The starting design was an 89-residue minibinder set against a DNA replication complex GINS family protein, possibly a single domain of it. All structures and binding outcomes described here were predicted by computation, and none was measured in an experiment.

Target sequence: MLTFDKVRDMERLEKQSKKLQKMPEDVVEQLREYVKRKEKGEKTSSDITELENIKSTIKRFFELREGKIVSAALDTVRTGLPPENMTKSEETLFYRLTEEMKKYRESFFSELGRETAATPMYRVKKTLPTFVGPDMKSYSLKENDIINIPQPLDELLLKEGVIEKAG

Starting design: SDDDEEEIEIKYRPDPGTGEAVLRIKVKRRRADTGEEEDFEFVTEFPEIPSAEEMRLQYRINRFPMRILGLKGAARALERWYRRYRRSQ

Backbone model:
């Protein structure tokens, strides 16, 4: 059974370490039941203040763990070493974060390396009206232009005889 | 997905006065799983009213992004539009 002192201890321990602290599997349910117990019955002004302090402490505890989950996601993407002691819902957040962080890293370094990676260059064989590609970008191709055309649009235009390799 | 809803509008506006034409395809897709709505617009601006051969090429070019993006309804609607266009030629 949780007490106010125990909830404060949970926050204190979480604050003192950079790592997620071990939690009971049902910690969220225990916190919910504790708050419900404190919300029942007649309340003095002192009881109302205590309830607000309890809720504030729970919020700070949650925010400490939230920050650690974000940091752990960054560390995992960079080093491959996963954290310990996550709850089930925290694991869901963690995996969503790592997926988005991996996508962003891939996009950034792909863009950074575009200058040094071989980018297909093509000569336009015939002028086309302006059209929209599968990347939702507008293309205005004029005969004898030398341009970059990304996959898979380049394959279509090669097949239709609109472009040819420039070298 | 196959359950997504698509609303498709295809307008072809040749202008004999200027000698130009525009093919405009608007697609609104509602995702079945999230309810999110997406708008797509595929515009071809012809500096001269196209020949049948030129329209066939532009039909293929416009259909291509629809296949990549999974806009099955739009692709079918464009094919039906192109068959009617071809018959009128």
């Amino acid at each position: 059974m949780l007490t106010f002192d125990k909830v404060r201890d949970m926050e204190r321990l979480e604050k003192q370490s950079k790592k997620l602290q071990k939690m009971p599997e049902d910690v969220v349910e225990q916190l919910r039941e504790y708050v419900k117990r404190k919300e029942k019955g007649e309340k003095t002004s002192s009881d109302i203040t205590e309830l607000e302090n309890i809720k504030s402490t729970i919020k700070r505890f949650f925010e400490l763990r939230e920050g650690k989950i974000v940091s752990a996601a960054l560390d995992t993407v960079r080093t491959g070493l996963p954290p310990e002691n996550m709850t089930k819902s925290e694991e869901t957040l963690f995996y969503r974060l790592t997926e988005e962080m991996k996508k962003y890293r891939e996009s950034f370094f792909s863009e950074l390396g575009r200058e040094t990676a071989a980018t297909p260059m093509y000569r336009v064989k015939k002028t086309l009206p302006t059209f929209v590609g599968p990347d939702m970008k507008s293309y205005s191709l004029k005969e004898n232009d030398i341009i970059n055309i990304p996959q898979p649009l380049d394959e279509l235009l090669l097949k239709e005889g609109v472009i040819e390799k420039a070298g | 997905s196959d359950d997504d809803e698509e609303e498709i509008e295809i307008k072809y506006r040749p202008d004999p006065g200027t000698g130009e034409a525009v093919l405009r395809i608007k697609v609104k897709r509602r995702r079945a799983d999230t309810g999110e709505e997406e708008d797509f617009e595929f515009v071809t601006e012809f500096p001269e009213i196209p020949s049948a051969e030129e329209m066939r090429l532009q039909y293929r070019i416009n259909r291509f992004p629809m296949r990549i993006l999974g806009l099955k309804g739009a692709a079918r609607a464009l094919e039906r539009w192109y068959r009617r266009y071809r018959r009128s030629q």

The binder met the target mainly through its third strand and first helix. Along the strand, Phe40 and Phe42 lay against target Met136, with Phe42 also reaching Val132, and Glu45 made a backbone-to-backbone hydrogen bond with target Thr130. Thr44, Phe46 and the loop residue Pro47 gathered around target Pro129.

On the helix, Gln58 also touched target Pro129, Leu57 rested against target Glu160 and Val162, and Arg60 formed a salt bridge with that glutamate. Ile61 covered target Phe131 and Leu157, while Phe64, Pro65 and Ile68 shared a largely nonpolar patch around target Pro134 and Pro152.

The first variant, N62T, ranked better than the start and became the running best. Neither asparagine nor threonine at this helix position kept a consistent contact with the target, so the interface did not explain the gain.

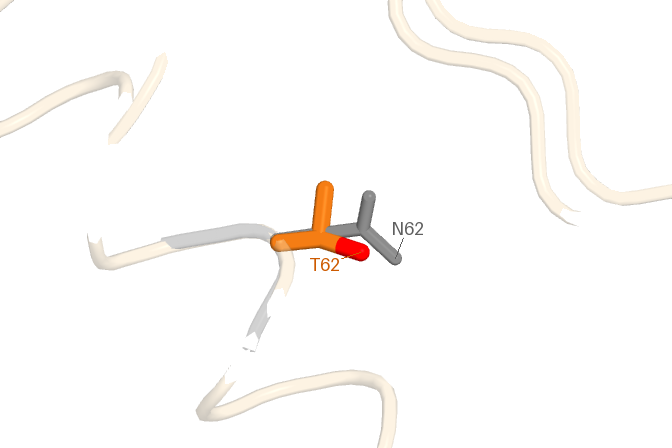
N62T, with the old side chain in gray and the new in orange; target residues, blue in the close-ups, are too distant to appear here. These views use one predicted model apiece and draw its polar contacts as dashes; the text follows the consensus of the predictions, so the two can differ.

With F64W, predicted affinity fell. The larger ring kept target Pro134 and Pro152 and reached Gly133, Pro150 and Leu153, but left Leu156. The binder shifted and its Leu57 lost target Val162, suggesting that making room for tryptophan cost more than the new contacts returned.

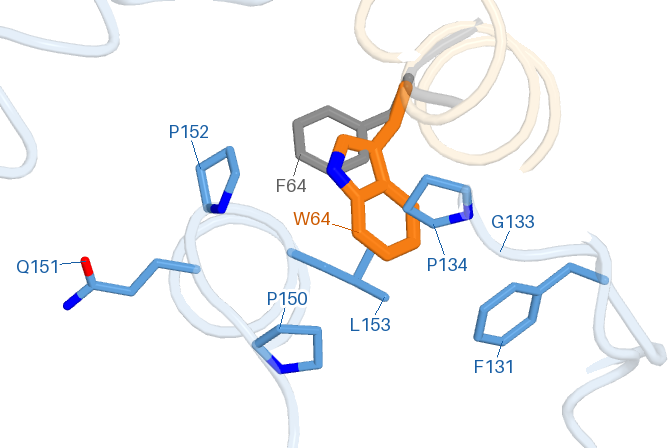
F64W near target Gly133, Pro134, Pro150, Pro152 and Leu153, with the old binder laid onto the new pose.

Q58R was predicted to bind far worse. Glutamine had touched target Pro129, whereas the arginine variant could not be placed reliably. A charged group may have been hard to accommodate beside this mostly nonpolar stretch of the target.

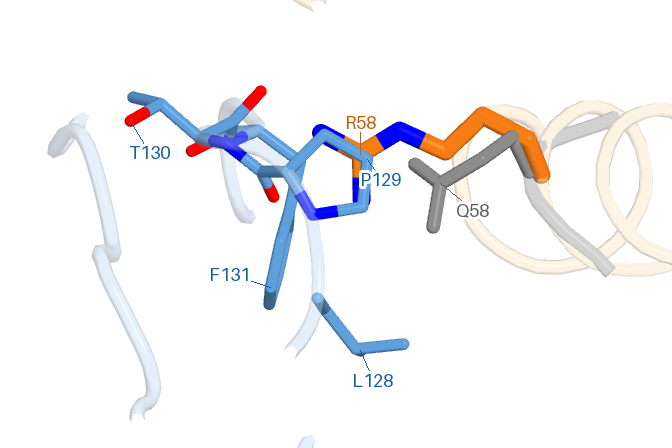
Q58R laid onto the earlier design's pose, beside target Leu128, Pro129, Thr130 and Phe131.

At the same position, Q58M raised predicted affinity sharply and was carried forward. Methionine kept target Pro129 and added Phe131, while binder Glu54 also settled against Pro129. A flexible, nonpolar side chain probably suited these rings better than a polar amide did.

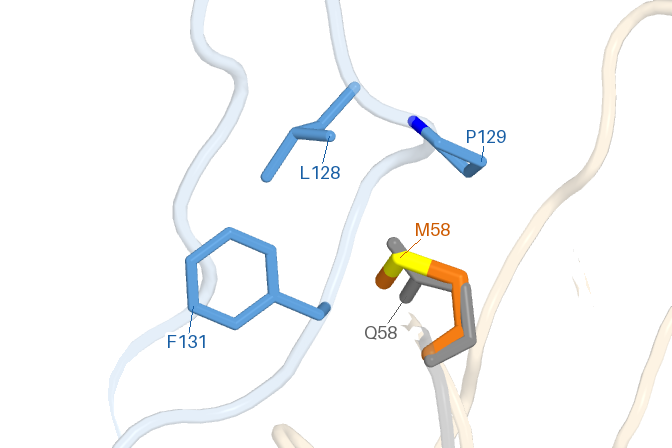
Q58M beside target Leu128, Pro129 and Phe131.

F42M, on the strand, ranked far worse than the new running best. Phenylalanine had covered target Val132 and Met136, and with methionine no dependable binding arrangement emerged. The broad, rigid ring may have provided support that a flexible chain could not.

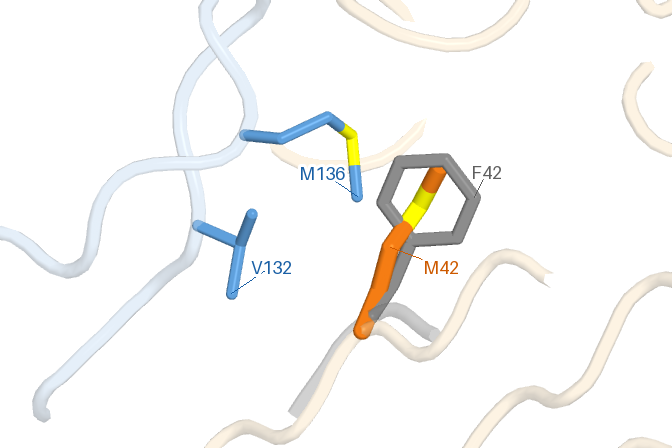
F42M with target Val132 and Met136.

The helix change P65L was predicted to weaken binding greatly. Leucine still touched target Gly133 and Pro134, but binder Phe40, Phe42 and Pro47 all lost contacts. Despite gains for binder Arg56 and Leu57, Arg60 came near the like charge of target Lys159. The bulkier side chain may have nudged the whole interface out of alignment.

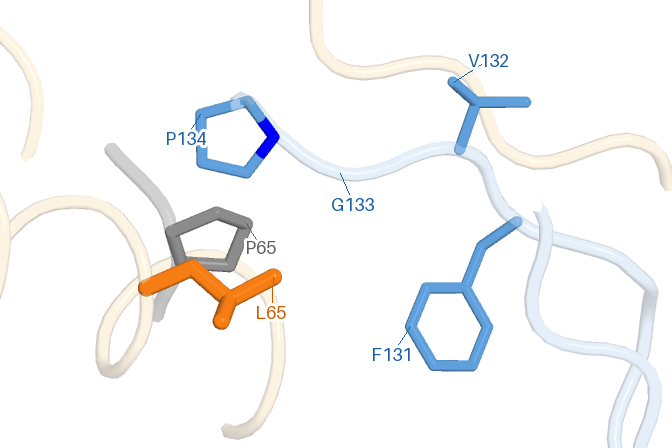
P65L beside target Phe131, Val132, Gly133 and Pro134.

F46L and I68E together made the design far less likely to bind, by the model. Leu46 let go of target Pro129, as did binder Thr44 and Pro47, and the backbone bond to target Thr130 disappeared. Glu68 stayed against target Pro134 and Pro152, placing a charge on nonpolar rings. Either change could have been responsible.

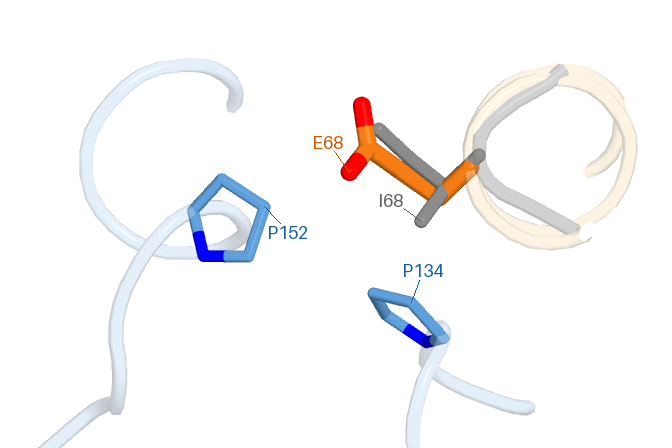
I68E with target Pro134 and Pro152.

E45T left predicted affinity about where it was and was not kept. Threonine made the same hydrogen bond to target Thr130 as glutamate had. That bond joined the backbones, which probably explains why the side chain mattered little.

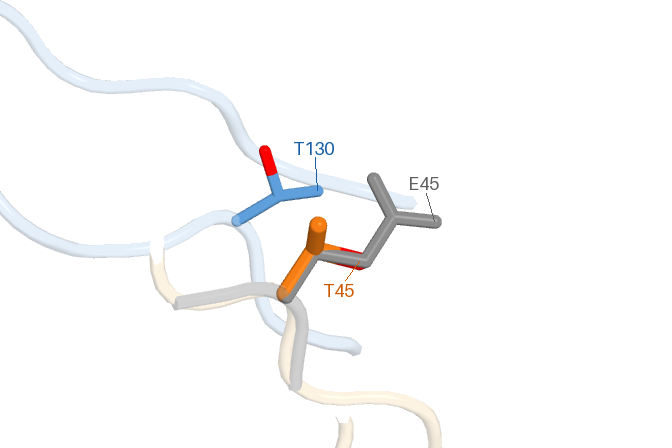
E45T next to target Thr130.

Pairing E41L with I68G lowered predicted affinity steeply, and the binder's position became uncertain. Glu41, on the strand, had only grazed target Val132 and Met136, whereas Ile68 had covered target Pro134 and Pro152. Glycine removes such packing and tends to loosen helices, making it a plausible cause, although neither change was tested alone.

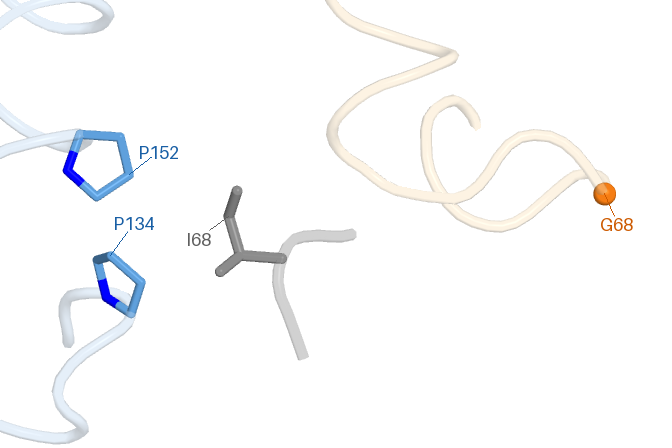
I68G laid onto the earlier design's pose, near target Pro134 and Pro152.

The variant with F46R and F64M ranked far worse. Arg46 still touched target Pro129, and Met64 kept the old ring's partners while adding target Leu153. Elsewhere contacts were traded, with binder Phe40 losing target Met136 and binder Leu57 moving from target Val162 to Leu128 and Leu156. These exchanges did not clearly account for so large a drop.

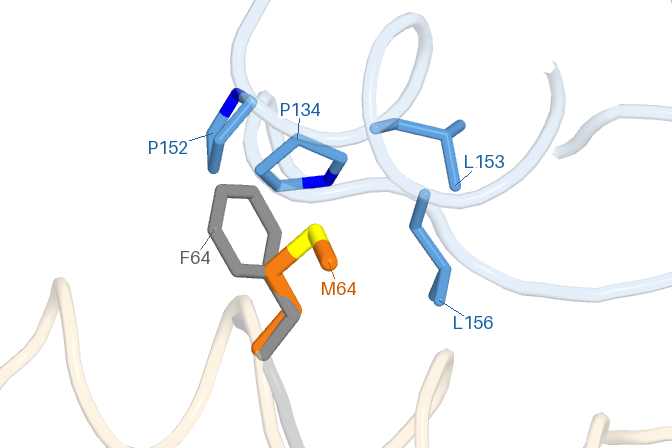
F64M among target Pro134, Pro152, Leu153 and Leu156, with the old binder laid onto the new pose.

L57D was predicted to bind much worse. Leucine had rested against target Glu160 and Val162. Aspartate formed a salt bridge with target Lys126, but gave up that packing and put its negative charge close to Glu160. Repulsion and lost nonpolar contact apparently outweighed the new bridge.

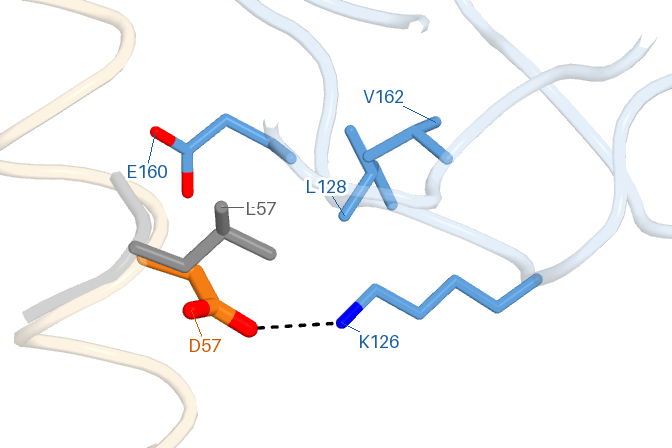
L57D with target Lys126, Leu128, Glu160 and Val162.

E54M ranked about level with the running best, which stayed as it was. From this helix position, methionine touched target Leu128 as well as the Pro129 that glutamate had reached. An extra contact, then, did not guarantee a better prediction.

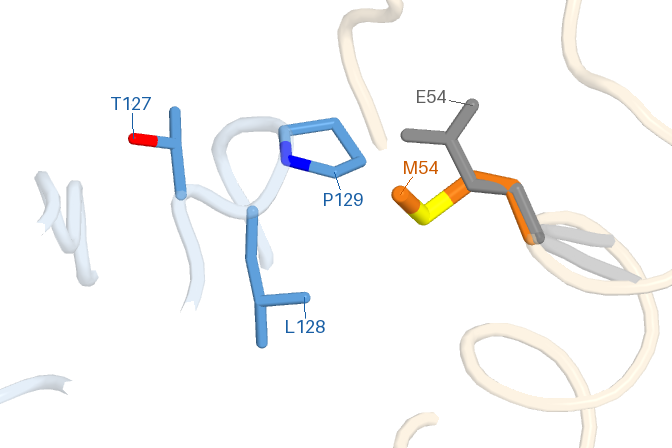
E54M near target Thr127, Leu128 and Pro129, with the old binder laid onto the new pose.

Predicted affinity fell with L57V. Valine made no lasting contact where leucine had met target Glu160 and Val162, and binder Glu54 slipped off target Pro129. Being nonpolar was seemingly not enough here without leucine's reach.

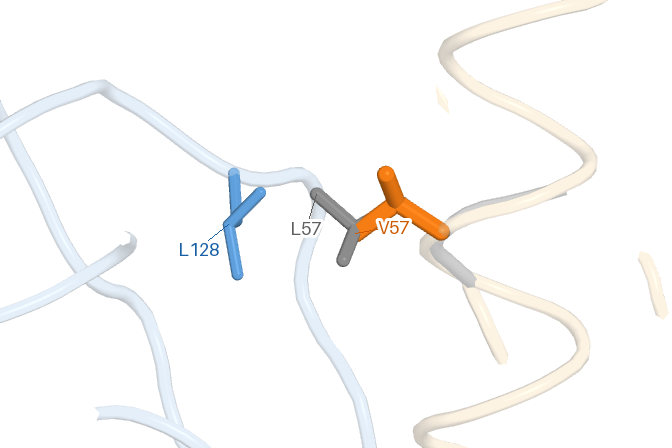
L57V near target Leu128, with the old binder laid onto the new pose.

M58L was predicted to weaken binding. Leucine retained target Pro129 but lost Phe131, the contact that methionine had introduced. This supported the idea that a long, unbranched, uncharged side chain fitted the site by spanning both rings.

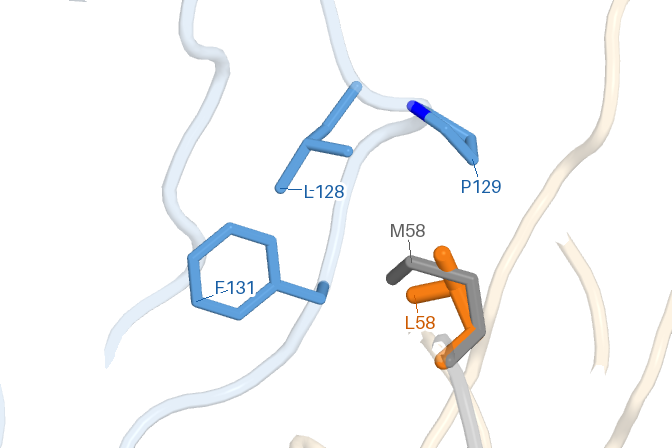
M58L beside target Leu128, Pro129 and Phe131.

F64A and P65T, made together, ranked better and joined N62T and Q58M in the running best. Alanine kept only target Leu156, giving up Pro134 and Pro152. Threonine held proline's contacts with target Gly133 and Pro134, and binder Arg60 now also lay against its salt-bridge partner, target Glu160. Removing a proline from the helix while trimming its neighbour may have let the helix settle, but the credit could not be divided.

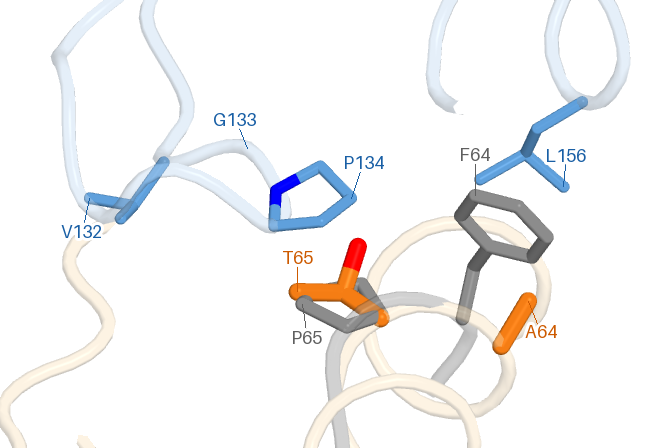
F64A and P65T near target Val132, Gly133, Pro134 and Leu156, with the old binder laid onto the new pose.

E53F made binding much less likely, by the model. Glutamate at this helix position had no regular partner on the target, and phenylalanine found target Val162. Other helix contacts rearranged, however, and binder Thr44 and Pro47 left target Pro129. The new contact may have come at the strand's expense.

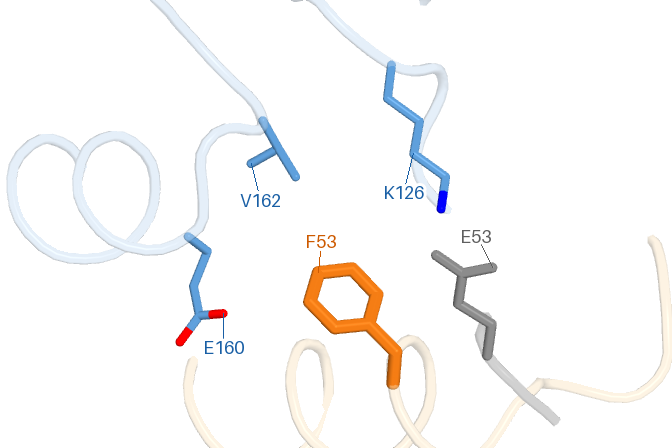
E53F with target Lys126, Glu160 and Val162.

The combination of F46M and I68W was predicted to bind worse. Met46 kept target Pro129, Trp68 added target Leu153 and Leu156 to isoleucine's contacts, and binder Thr44 and Arg56 gained polar bonds. Against that, binder Ala64 lost target Leu156, binder Pro47 and Glu54 lost target Pro129, and binder Arg60 approached target Lys159. Crowding by tryptophan was one possible cause, the loss of the Phe46 ring another.

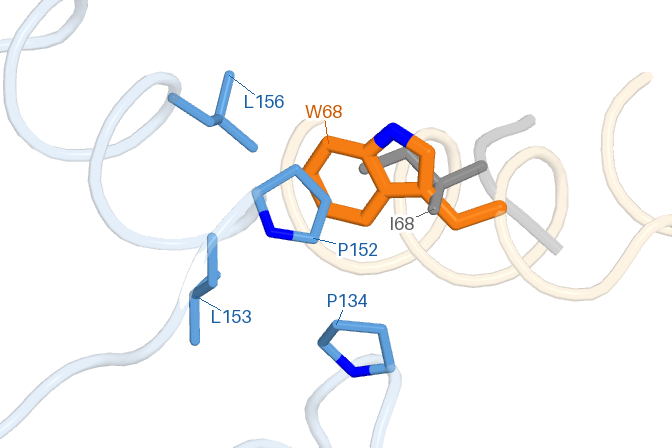
I68W among target Pro134, Pro152, Leu153 and Leu156.

With T44H, predicted affinity dropped sharply. Histidine touched target Phe131 in place of Pro129, binder Pro47 and Glu54 also left that proline, and the backbone bond to target Thr130 broke. The larger side chain probably pushed the strands apart, and a new salt bridge from binder Glu53 to target Lys126 did not compensate.

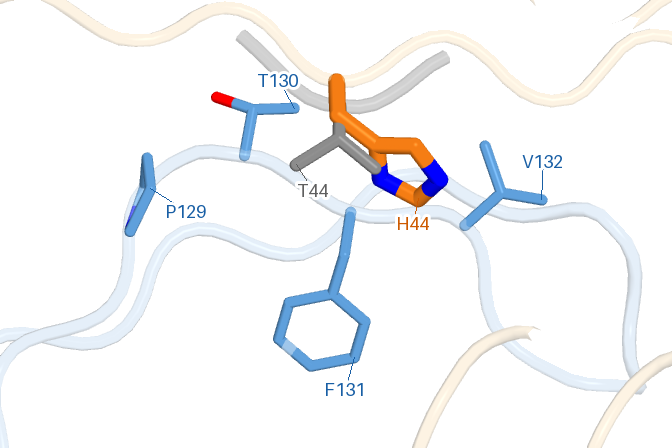
T44H beside target Pro129, Thr130, Phe131 and Val132.

The best design overall carried Q58M, N62T, F64A and P65T. It ranked far better than the start, and its interface was modelled with confidence.

Final design: SDDDEEEIEIKYRPDPGTGEAVLRIKVKRRRADTGEEEDFEFVTEFPEIPSAEEMRLMYRITRATMRILGLKGAARALERWYRRYRRSQ

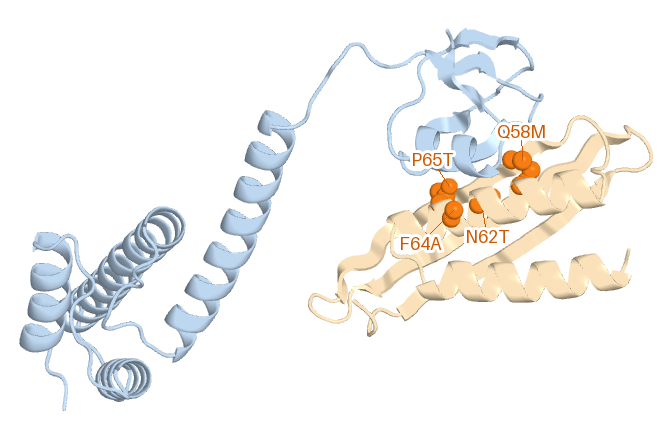
The whole final complex, with the target in pale blue, the binder in pale orange and the side chains that differ from the start as orange spheres.

Against this target, the predictions favored a binder that laid a strand along target Thr130 and covered the nearby nonpolar surface with a helix. On the binder's strand, that meant an aromatic Phe42 for target Val132 and Met136, supported by Phe40, and a compact Thr44 beside Phe46 and Pro47 at target Pro129. Position 45 contributed its backbone and accepted either glutamate or threonine.

On the binder's helix, they favored a long, flexible Met58 spanning target Pro129 and Phe131, the clearest single gain, and a nonpolar Leu57 long enough to reach target Val162. Ala64 and Thr65 were favored as a pair, and Thr62 helped for no visible reason. Arg60 and Ile61 supplied a salt bridge and nonpolar packing but were never varied, while Phe46 and Ile68 were replaced only in double changes, all of which ranked lower.

The predictions argued against a negative charge at binder position 57, a positive one at 58, and added bulk at 44, 53, 64 or 65. Above all, they disfavored new contacts that came with a looser hold on target Pro129 and Thr130.